The target is a DUF6950 domain-containing protein from Hyphomicrobiales.

Target sequence: MTELTRLPNWRSRFEAAIDEIKFVPFDWAEQHDCGPGLAGRLVYAITGEDLTVKYQGKYKTAEGALKVMKKAGFDNLADLVASFLPEIHPSEASLGDIVAYEMDSPFGFALGVVNGERVFVLRPEGVGTMDLLKAKRAFKVG

Starting minibinder sequence: SADEEFLTFELQYNLQFIVDVGRKKASAKAIDRVARLVDKAVRLYPDNPEVRELRRRFEEFLAQ

Predicted structure:
């Protein structure tokens, strides 16, 4: 795993990326889900690295996304992220880091991106926020 | 509250999953999971308009 480094202007790139996707609806067919659509896009904004390249065009549905994850060898979405990024305790997560919320779903987790005490999450209508304290796992971005 | 916020997020996420799968293909397990979340959300937060809308969307899904 290549270590990521944040770009000198990562804060402005982060803000611009959020503005770009803020009202883009959740869409499995475009891979605009909490993985590539939110976490992947914001990691790219922060670091210039696109960690989602191998998943682009590989699924068009929620069931397809689940099959891709399982075929890659992961039983849940947080373990998939752990294969890319160093895992840290949620209390150590800071602006731009990824967190995972444990939930009763086939993916086991949903992803978010830290913005202070709030976390950006992807809802059907676009970017929303969630309390950081509910996050179960976290991952360092750069 | 943070609990209310998280429960509505969890419900919304799971409802989106079965809506995308479609009524005919969604498993009984996945549908039952949403039903349990709807029941819990209505019981705990009956006056939350988002909960009411999510319940309505689930009922619409079931009627398909």
């Amino acid at each position: 795993m290549t270590e990521l480094t944040r770009l000198p202007n990562w804060r402005s790139r982060f803000e611009a990326a959020i503005d770009e996707i803020k009202f883009v609806p959740f869409d499995w067919a475009e891979q605009h889900d909490c993985g590539p659509g939110l976490a992947g896009r914001l990691v790219y904004a922060i670091t210039g690295e696109d960690l989602t390249v191998k998943y682009q065009g590989k699924y068009k549905t929620a069931e397809g996304a689940l099959k891709v994850m399982k075929k890659a060898g992961f039983d849940n979405l947080a373990d998939l992220v752990a294969s890319f990024l160093p895992e840290i305790h949620p209390s150590e997560a800071s602006l731009g880091d990824i967190v995972a919320y444990e939930m009763d779903s086939p993916f086991g987790f949903a992803l978010g991106v830290v913005n202070g005490e709030r976390v950006f999450v992807l809802r059907p209508e676009g970017v929303g926020t969630m309390d950081l304290l509910k996050a179960k796992r976290a991952f360092k971005v750069g | 509250s943070a609990d209310e916020e998280f429960l509505t997020f969890e419900l919304q996420y799971n409802l989106q999953f079965i809506v995308d799968v479609g009524r005919k293909k969604a498993s009984a397990k996945a549908i039952d999971r949403v039903a349990r979340l709807v029941d819990k959300a209505v019981r705990l937060y009956p006056d939350n308009p988002e909960v009411r809308e999510l319940r309505r969307r689930f009922e619409e899904f079931l009627a398909q």

All structures and outcomes here are computed predictions, and none has been confirmed by experiment.

Q: The binder's F17, in its first helix, rests against the target's A62, P106 and F107. What does the swap F17→D do?

A: The modelled interaction gets weaker, and the starting design stays. Aspartate hydrogen-bonds to target W28 and still touches A62, but leaves P106 and F107. Binder D20 loses its own hydrogen bond to W28. A small charged group is probably a poor substitute for a ring on this nonpolar patch.

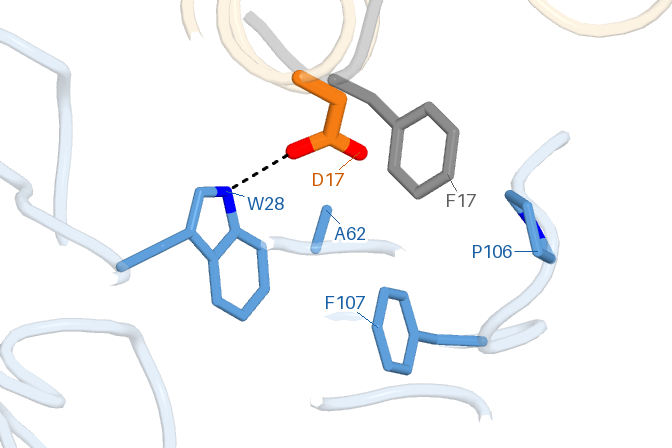
F17→D is shown with the old side chain in gray, the new one in orange, and target W28, A62, P106 and F107 in blue. The close-ups each come from a single predicted structure, whose polar contacts are dashed; the text goes by what most predictions agree on, which may be fewer bonds.

Q: Earlier in that helix, binder F6 lies against target Y101, M103, M130 and K134. How does F6→N fare?

A: The design is predicted to bind far worse, so F6 stays. Of those partners, asparagine reaches only M130. The site seems to need a large hydrophobic side chain that can span both methionines and the tyrosine.

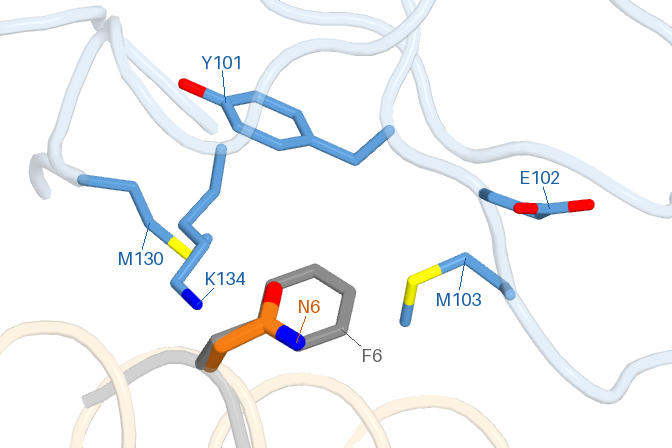
F6→N is shown among target Y101, E102, M103, M130 and K134.

Q: Binder V21, late in the first helix, touches target E63. What follows from V21→I?

A: Predicted binding is about the same, and valine is retained. Isoleucine meets the same glutamate, while binder D20 shifts its hydrogen bond from target W28 to the backbone of A62. The extra carbon apparently adds little at this edge of the interface.

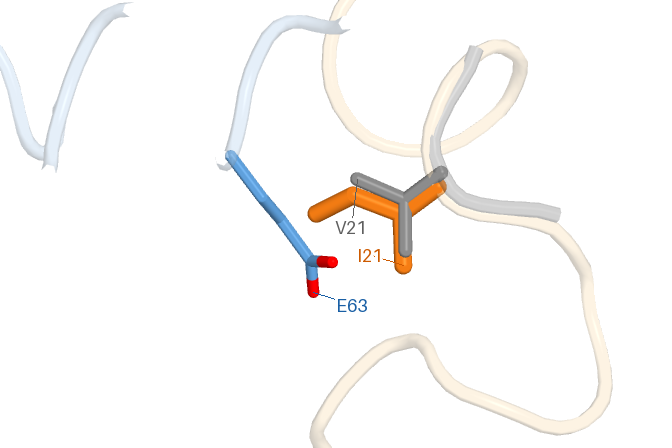
V21→I is shown beside target E63.

Q: From the second helix, binder R33 contacts target D104 and S105, forming a salt bridge with D104 and a hydrogen bond to its backbone. What happens with R33→Y?

A: The modelled interaction gets much weaker, and the swap is dropped. Tyrosine merely leans on D104. Binder E10 and N14 also lose their hydrogen bonds to that residue's backbone, and binder R36 loses its salt bridge. This suggests that R33 steadies a whole polar network around the target loop.

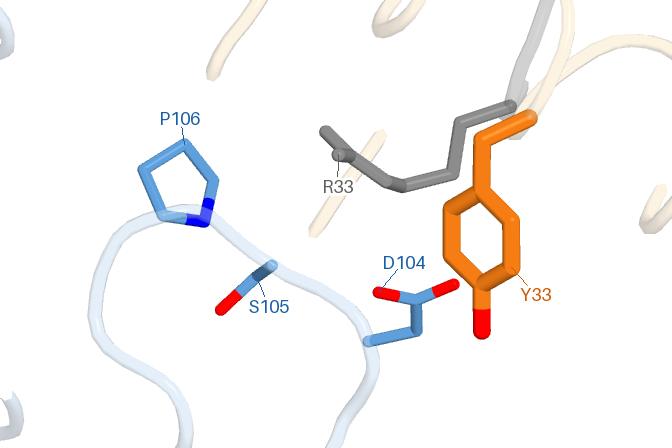
R33→Y is shown with target D104, S105 and P106.

Q: Binder E10, in the first helix, sits against target M103 and hydrogen-bonds to the backbone of D104. What is the effect of E10→Y?

A: Far worse binding is predicted, so glutamate stays. The variant has no reliable modelled placement, which leaves no contacts to explain the result.

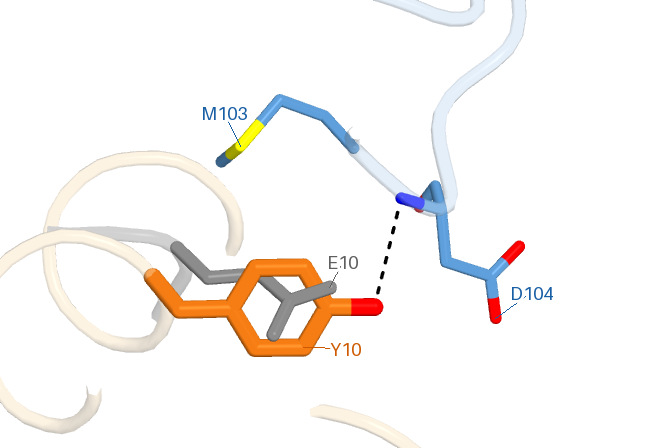
E10→Y is shown near target M103 and D104.

Q: Binder Q16, also in the first helix, touches target P124. What comes of shortening it with Q16→N?

A: The modelled interaction gets stronger, and this becomes the best design so far. Asparagine leaves P124 and only grazes target F26 and W28. Binder D20 trades its hydrogen bond to W28 for one to the backbone of target A62. That shift also accompanies V21→I without benefit, so the contacts do not clearly explain the gain.

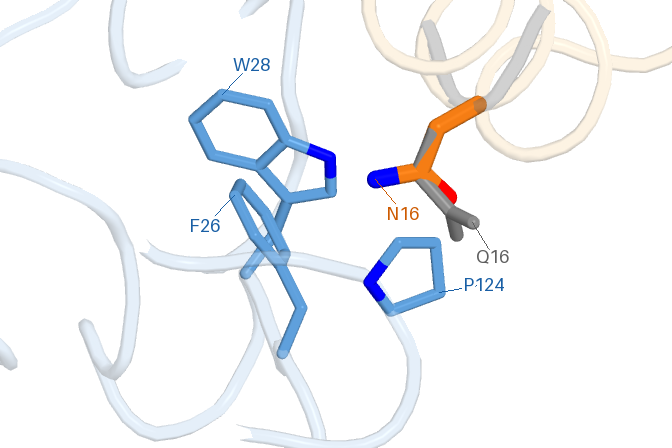
Q16→N is shown with target F26, W28 and P124.

Q: In the first helix, binder E5 forms a salt bridge with target R118, touches M130 and hydrogen-bonds to the D131 backbone. Binder N14 bonds to the backbone of target D104 and touches S105. What do E5→N and N14→R do together?

A: The pair is predicted to bind much worse than the best design so far and is discarded. N5 keeps only the M130 contact. R14 retains the backbone bond and adds a salt bridge to D104, but binder R36 loses its own. Either the missing charge pair with R118 or crowding of arginines around D104 could be responsible.

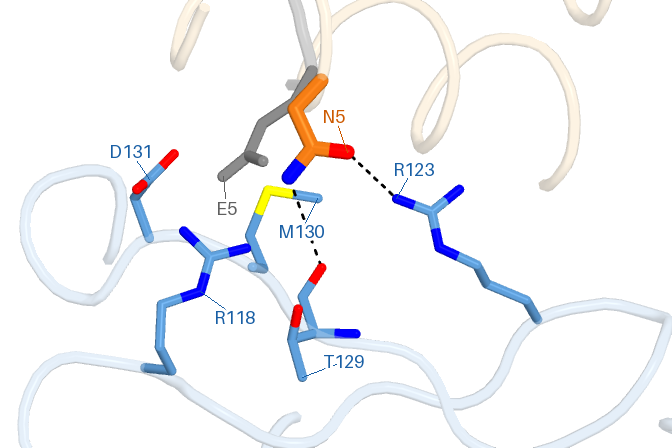
E5→N is shown with target R118, R123, T129, M130 and D131.

Q: Midway along the first helix, binder Y13 contacts target M103, S105, F107 and A110. What happens when Y13→F removes its hydroxyl?

A: The design is predicted to bind better, and F13 is carried forward with N16. The ring keeps M103, S105 and F107, gives up A110, and reaches target F26 and W28. Binder F9 also gains contact with target R123. Without a polar group to accommodate, the ring probably settles more easily among these aromatic residues.

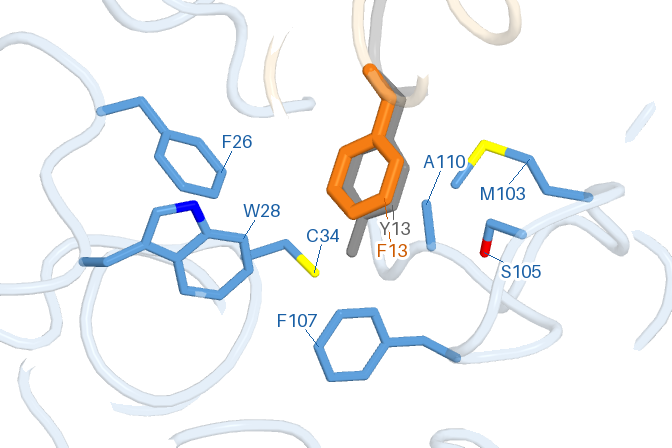
Y13→F is shown amid target F26, W28, M103, S105, F107 and A110.

Q: Binder A28 and A30, in the second helix, have no consistent contact with the target. How do A28→K and A30→N fare?

A: Together they make the modelled interaction stronger, and both join the best design so far. K28 still has no regular partner, and N30 only brushes target P106. These contacts do not account for the improvement, and neither swap can be credited alone.

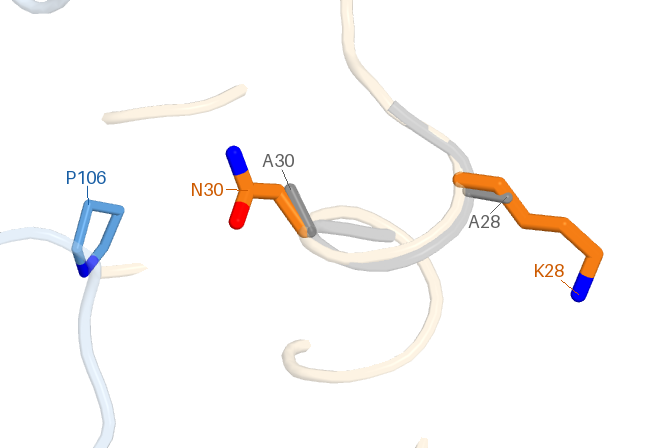
A30→N and A28→K are shown with target P106.

Q: Binder E5 pairs with target R118, touches M130 and bonds to the backbone of D131, close to that residue's negative charge. Binder F6 covers target Y101, M103, M130 and K134. What results from E5→Q with F6→I?

A: Predicted binding gets worse, and neither swap is kept. Glutamine removes the like-charge pairing but makes only faint contact with its three target neighbours, and isoleucine loses M103. The lost salt bridge and the smaller hydrophobic surface may both contribute.

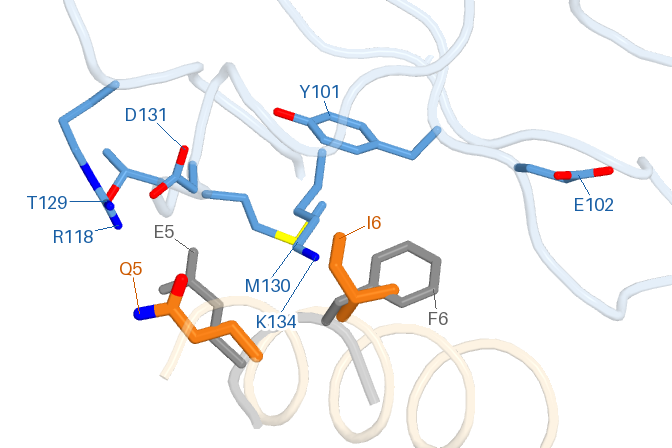
F6→I and E5→Q are shown with target Y101, R118, M130, D131 and K134.

Q: Binder F13 nestles among target F26, W28, M103, S105 and F107, while binder D47, in a loop, has no lasting target contact. What about F13→P with D47→G?

A: The modelled interaction becomes far weaker, and both are set aside. No dependable bound arrangement emerges. Proline removes the aromatic ring and tends to break helices, making it the likelier cause, though the trial does not isolate it.

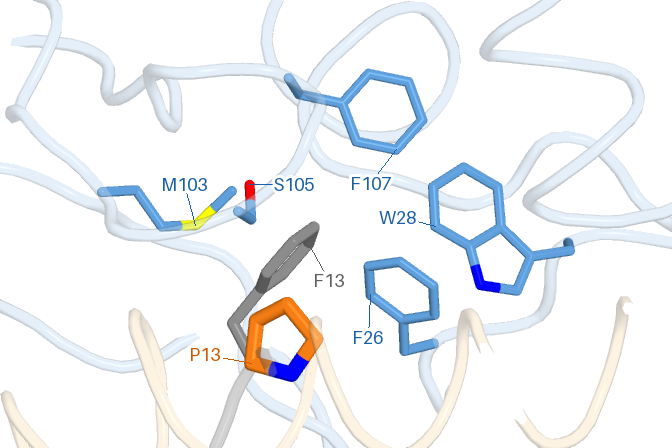
F13→P is shown with target F26, W28, M103, S105 and F107.

Q: Binder V19 lies in the first helix without a regular target partner. Does V19→M change anything?

A: The modelled interaction is essentially unchanged, so valine stays. The longer methionine finds no partner either, which probably explains the lack of effect.

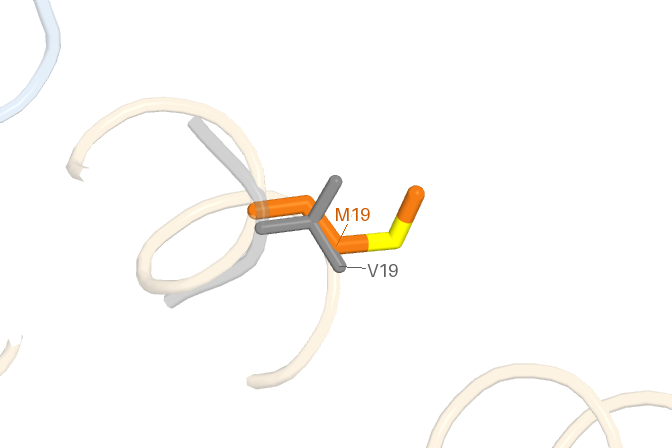
V19→M is shown with no target residue near enough to draw.

Q: Near the start of the first helix, binder D3 forms a salt bridge with target K134. Binder E10 engages target M103 and the D104 backbone. What do D3→E and E10→G bring?

A: This variant is predicted to bind worse and is not kept. E3 preserves the salt bridge and lies against K134. G10 loses the backbone bond and scarcely reaches M103, which binder F6 also stops touching. Glycine, with no side chain and a low preference for helices, is the more plausible cause, although the swaps are not separated.

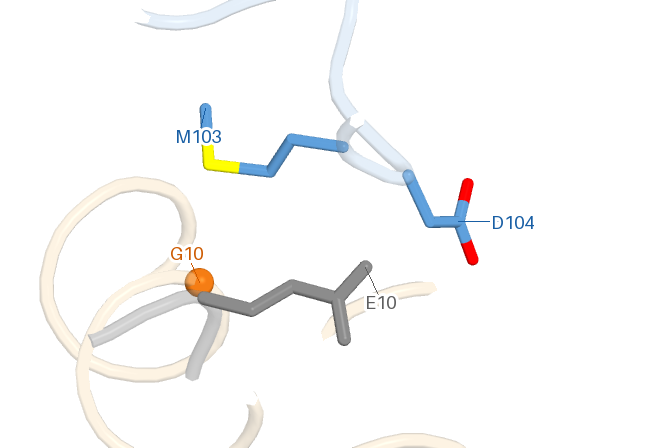
E10→G is shown beside target M103 and D104.

Q: Binder V42, in the second helix, makes no sustained contact with the target. What does V42→S do?

A: Predicted binding holds about level, and the best design so far stands. Serine does not engage the target either, so this position appears to matter little to the interface.

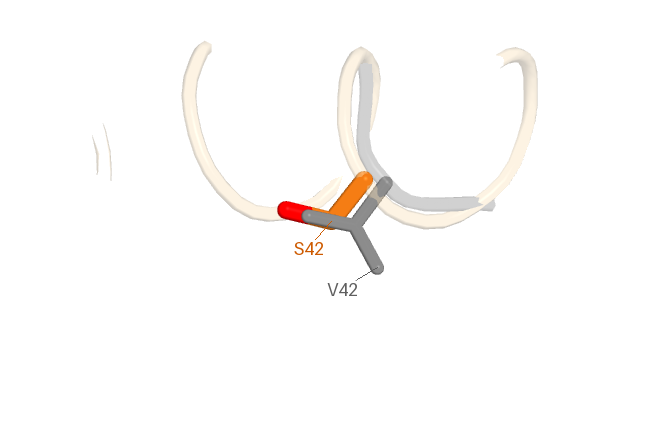
V42→S is shown without target residues, as none lies close enough.

Q: The ring of binder F17 lies on target A62, P106 and F107. What if F17→Y adds a hydroxyl?

A: The design is expected to bind about as well, and phenylalanine remains. Tyrosine keeps the same partners, though binder F9 loses target M103. Taken with F17→D, this suggests that the ring is what matters here and that a hydroxyl is tolerated.

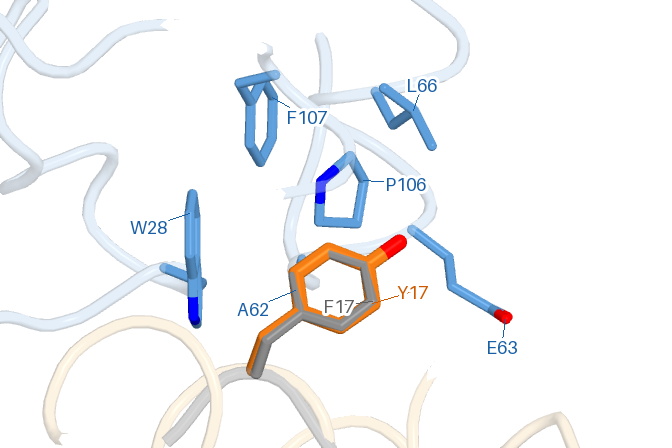
F17→Y is shown with target W28, A62, E63, L66, P106 and F107.

Q: Binder E10 touches target M103 and bonds to the backbone of the acidic D104. How does the charge reversal E10→R turn out?

A: The modelled interaction gets much weaker, so E10 stays. Arginine keeps M103 and forms a salt bridge with D104, but lacks the backbone bond. Binder A2, F6 and F13 lose contact with target K134, M103 and F26, respectively. The new charge pair seems to come at the cost of fit along the helix.

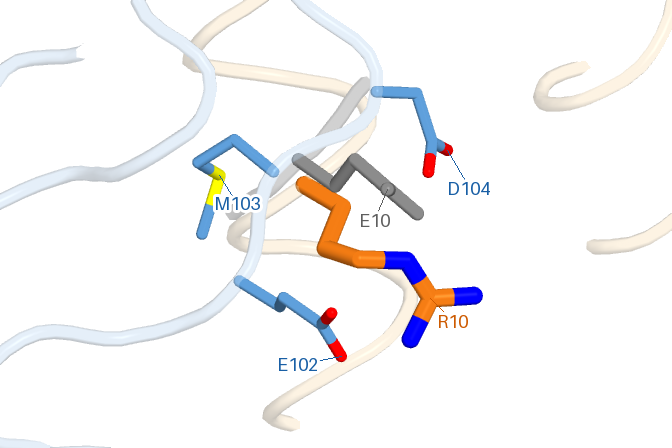
E10→R is shown near target E102, M103 and D104.

Q: Binder N14 bonds to the backbone of target D104 and touches S105, while binder R36, in the second helix, forms a salt bridge with D104. What follows from N14→D and R36→N?

A: Worse binding is predicted, and the pair is dropped. D14 keeps only S105, and N36 has no stable target contact. Binder F13 also moves from target F26 and W28 toward A110. Removing a positive charge and adding a negative one near D104 probably hurts, though each swap's share is unknown.

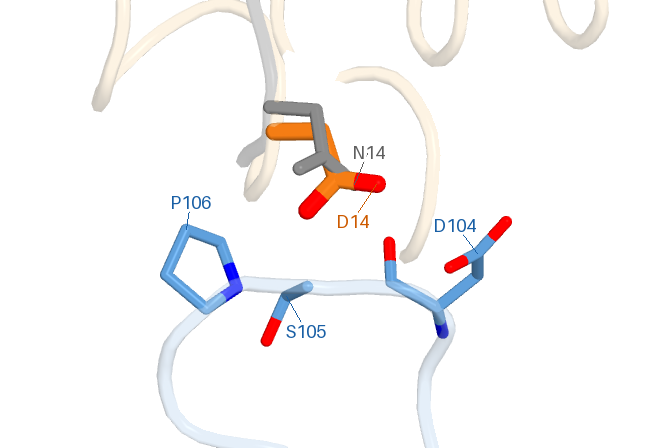
N14→D is shown with target D104, S105 and P106.

Q: Binder E10 meets target M103 and the D104 backbone, and binder V21 meets target E63. What is the result of E10→H with V21→Y?

A: The design is predicted to bind far worse, and neither swap is adopted. Histidine keeps M103 and the backbone bond, and tyrosine touches target A62 as well as E63. However, binder F13 loses target F26 and W28, and binder N14 loses target S105. One or both new rings may shift the helix, so keeping local contacts need not preserve the wider fit.

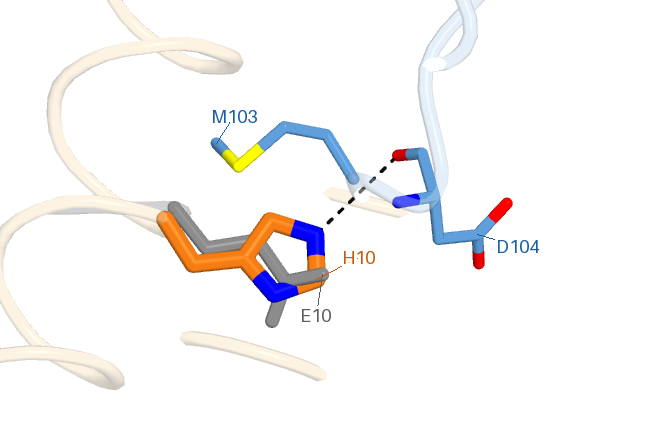
E10→H is shown next to target M103 and D104.

The best design overall carries Y13→F, Q16→N, A28→K and A30→N. It is predicted to bind far better than the starting design, and its interface is modelled with confidence.

Final sequence: SADEEFLTFELQFNLNFIVDVGRKKASKKNIDRVARLVDKAVRLYPDNPEVRELRRRFEEFLAQ

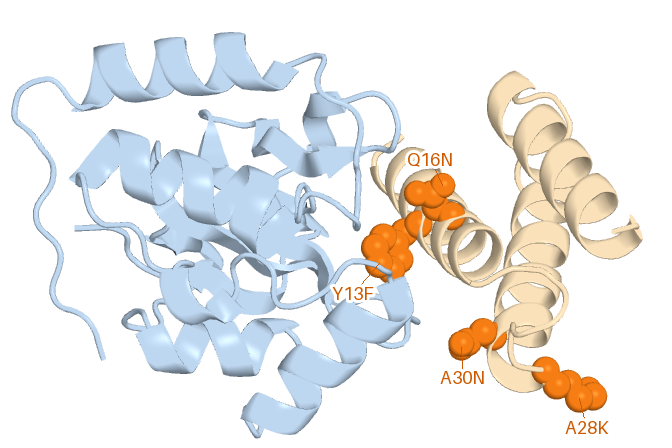
The whole final complex is shown with the target in pale blue, the binder in pale orange, and the side chains that differ from the start as orange spheres.

Against this target, the predictions favor a helix with a row of aromatic side chains at binder positions 6, 9, 13 and 17. F6 and F9 cover the patch around target M103 and M130, although F9 is never varied. Position 13 does better with phenylalanine than tyrosine beside target F26, W28 and F107, while position 17 accepts either ring. Asparagine is preferred to glutamine at position 16, and binder K28 and N30 help as a pair, in both cases for unclear reasons.

The predictions also favor a polar network around target D104, with binder E10 and N14 bonding to its backbone and binder R33 and R36 pairing with its charge. Every variant that replaces E10 does worse, alone or in combination. Acidic residues at binder positions 3 and 5 complement target K134 and R118, though neither is tested alone. The changes to avoid are small polar residues in place of the rings, tyrosine at position 33, and probably proline or glycine within the first helix. An added salt bridge or contact is unlikely to improve predicted binding if it displaces those already in place.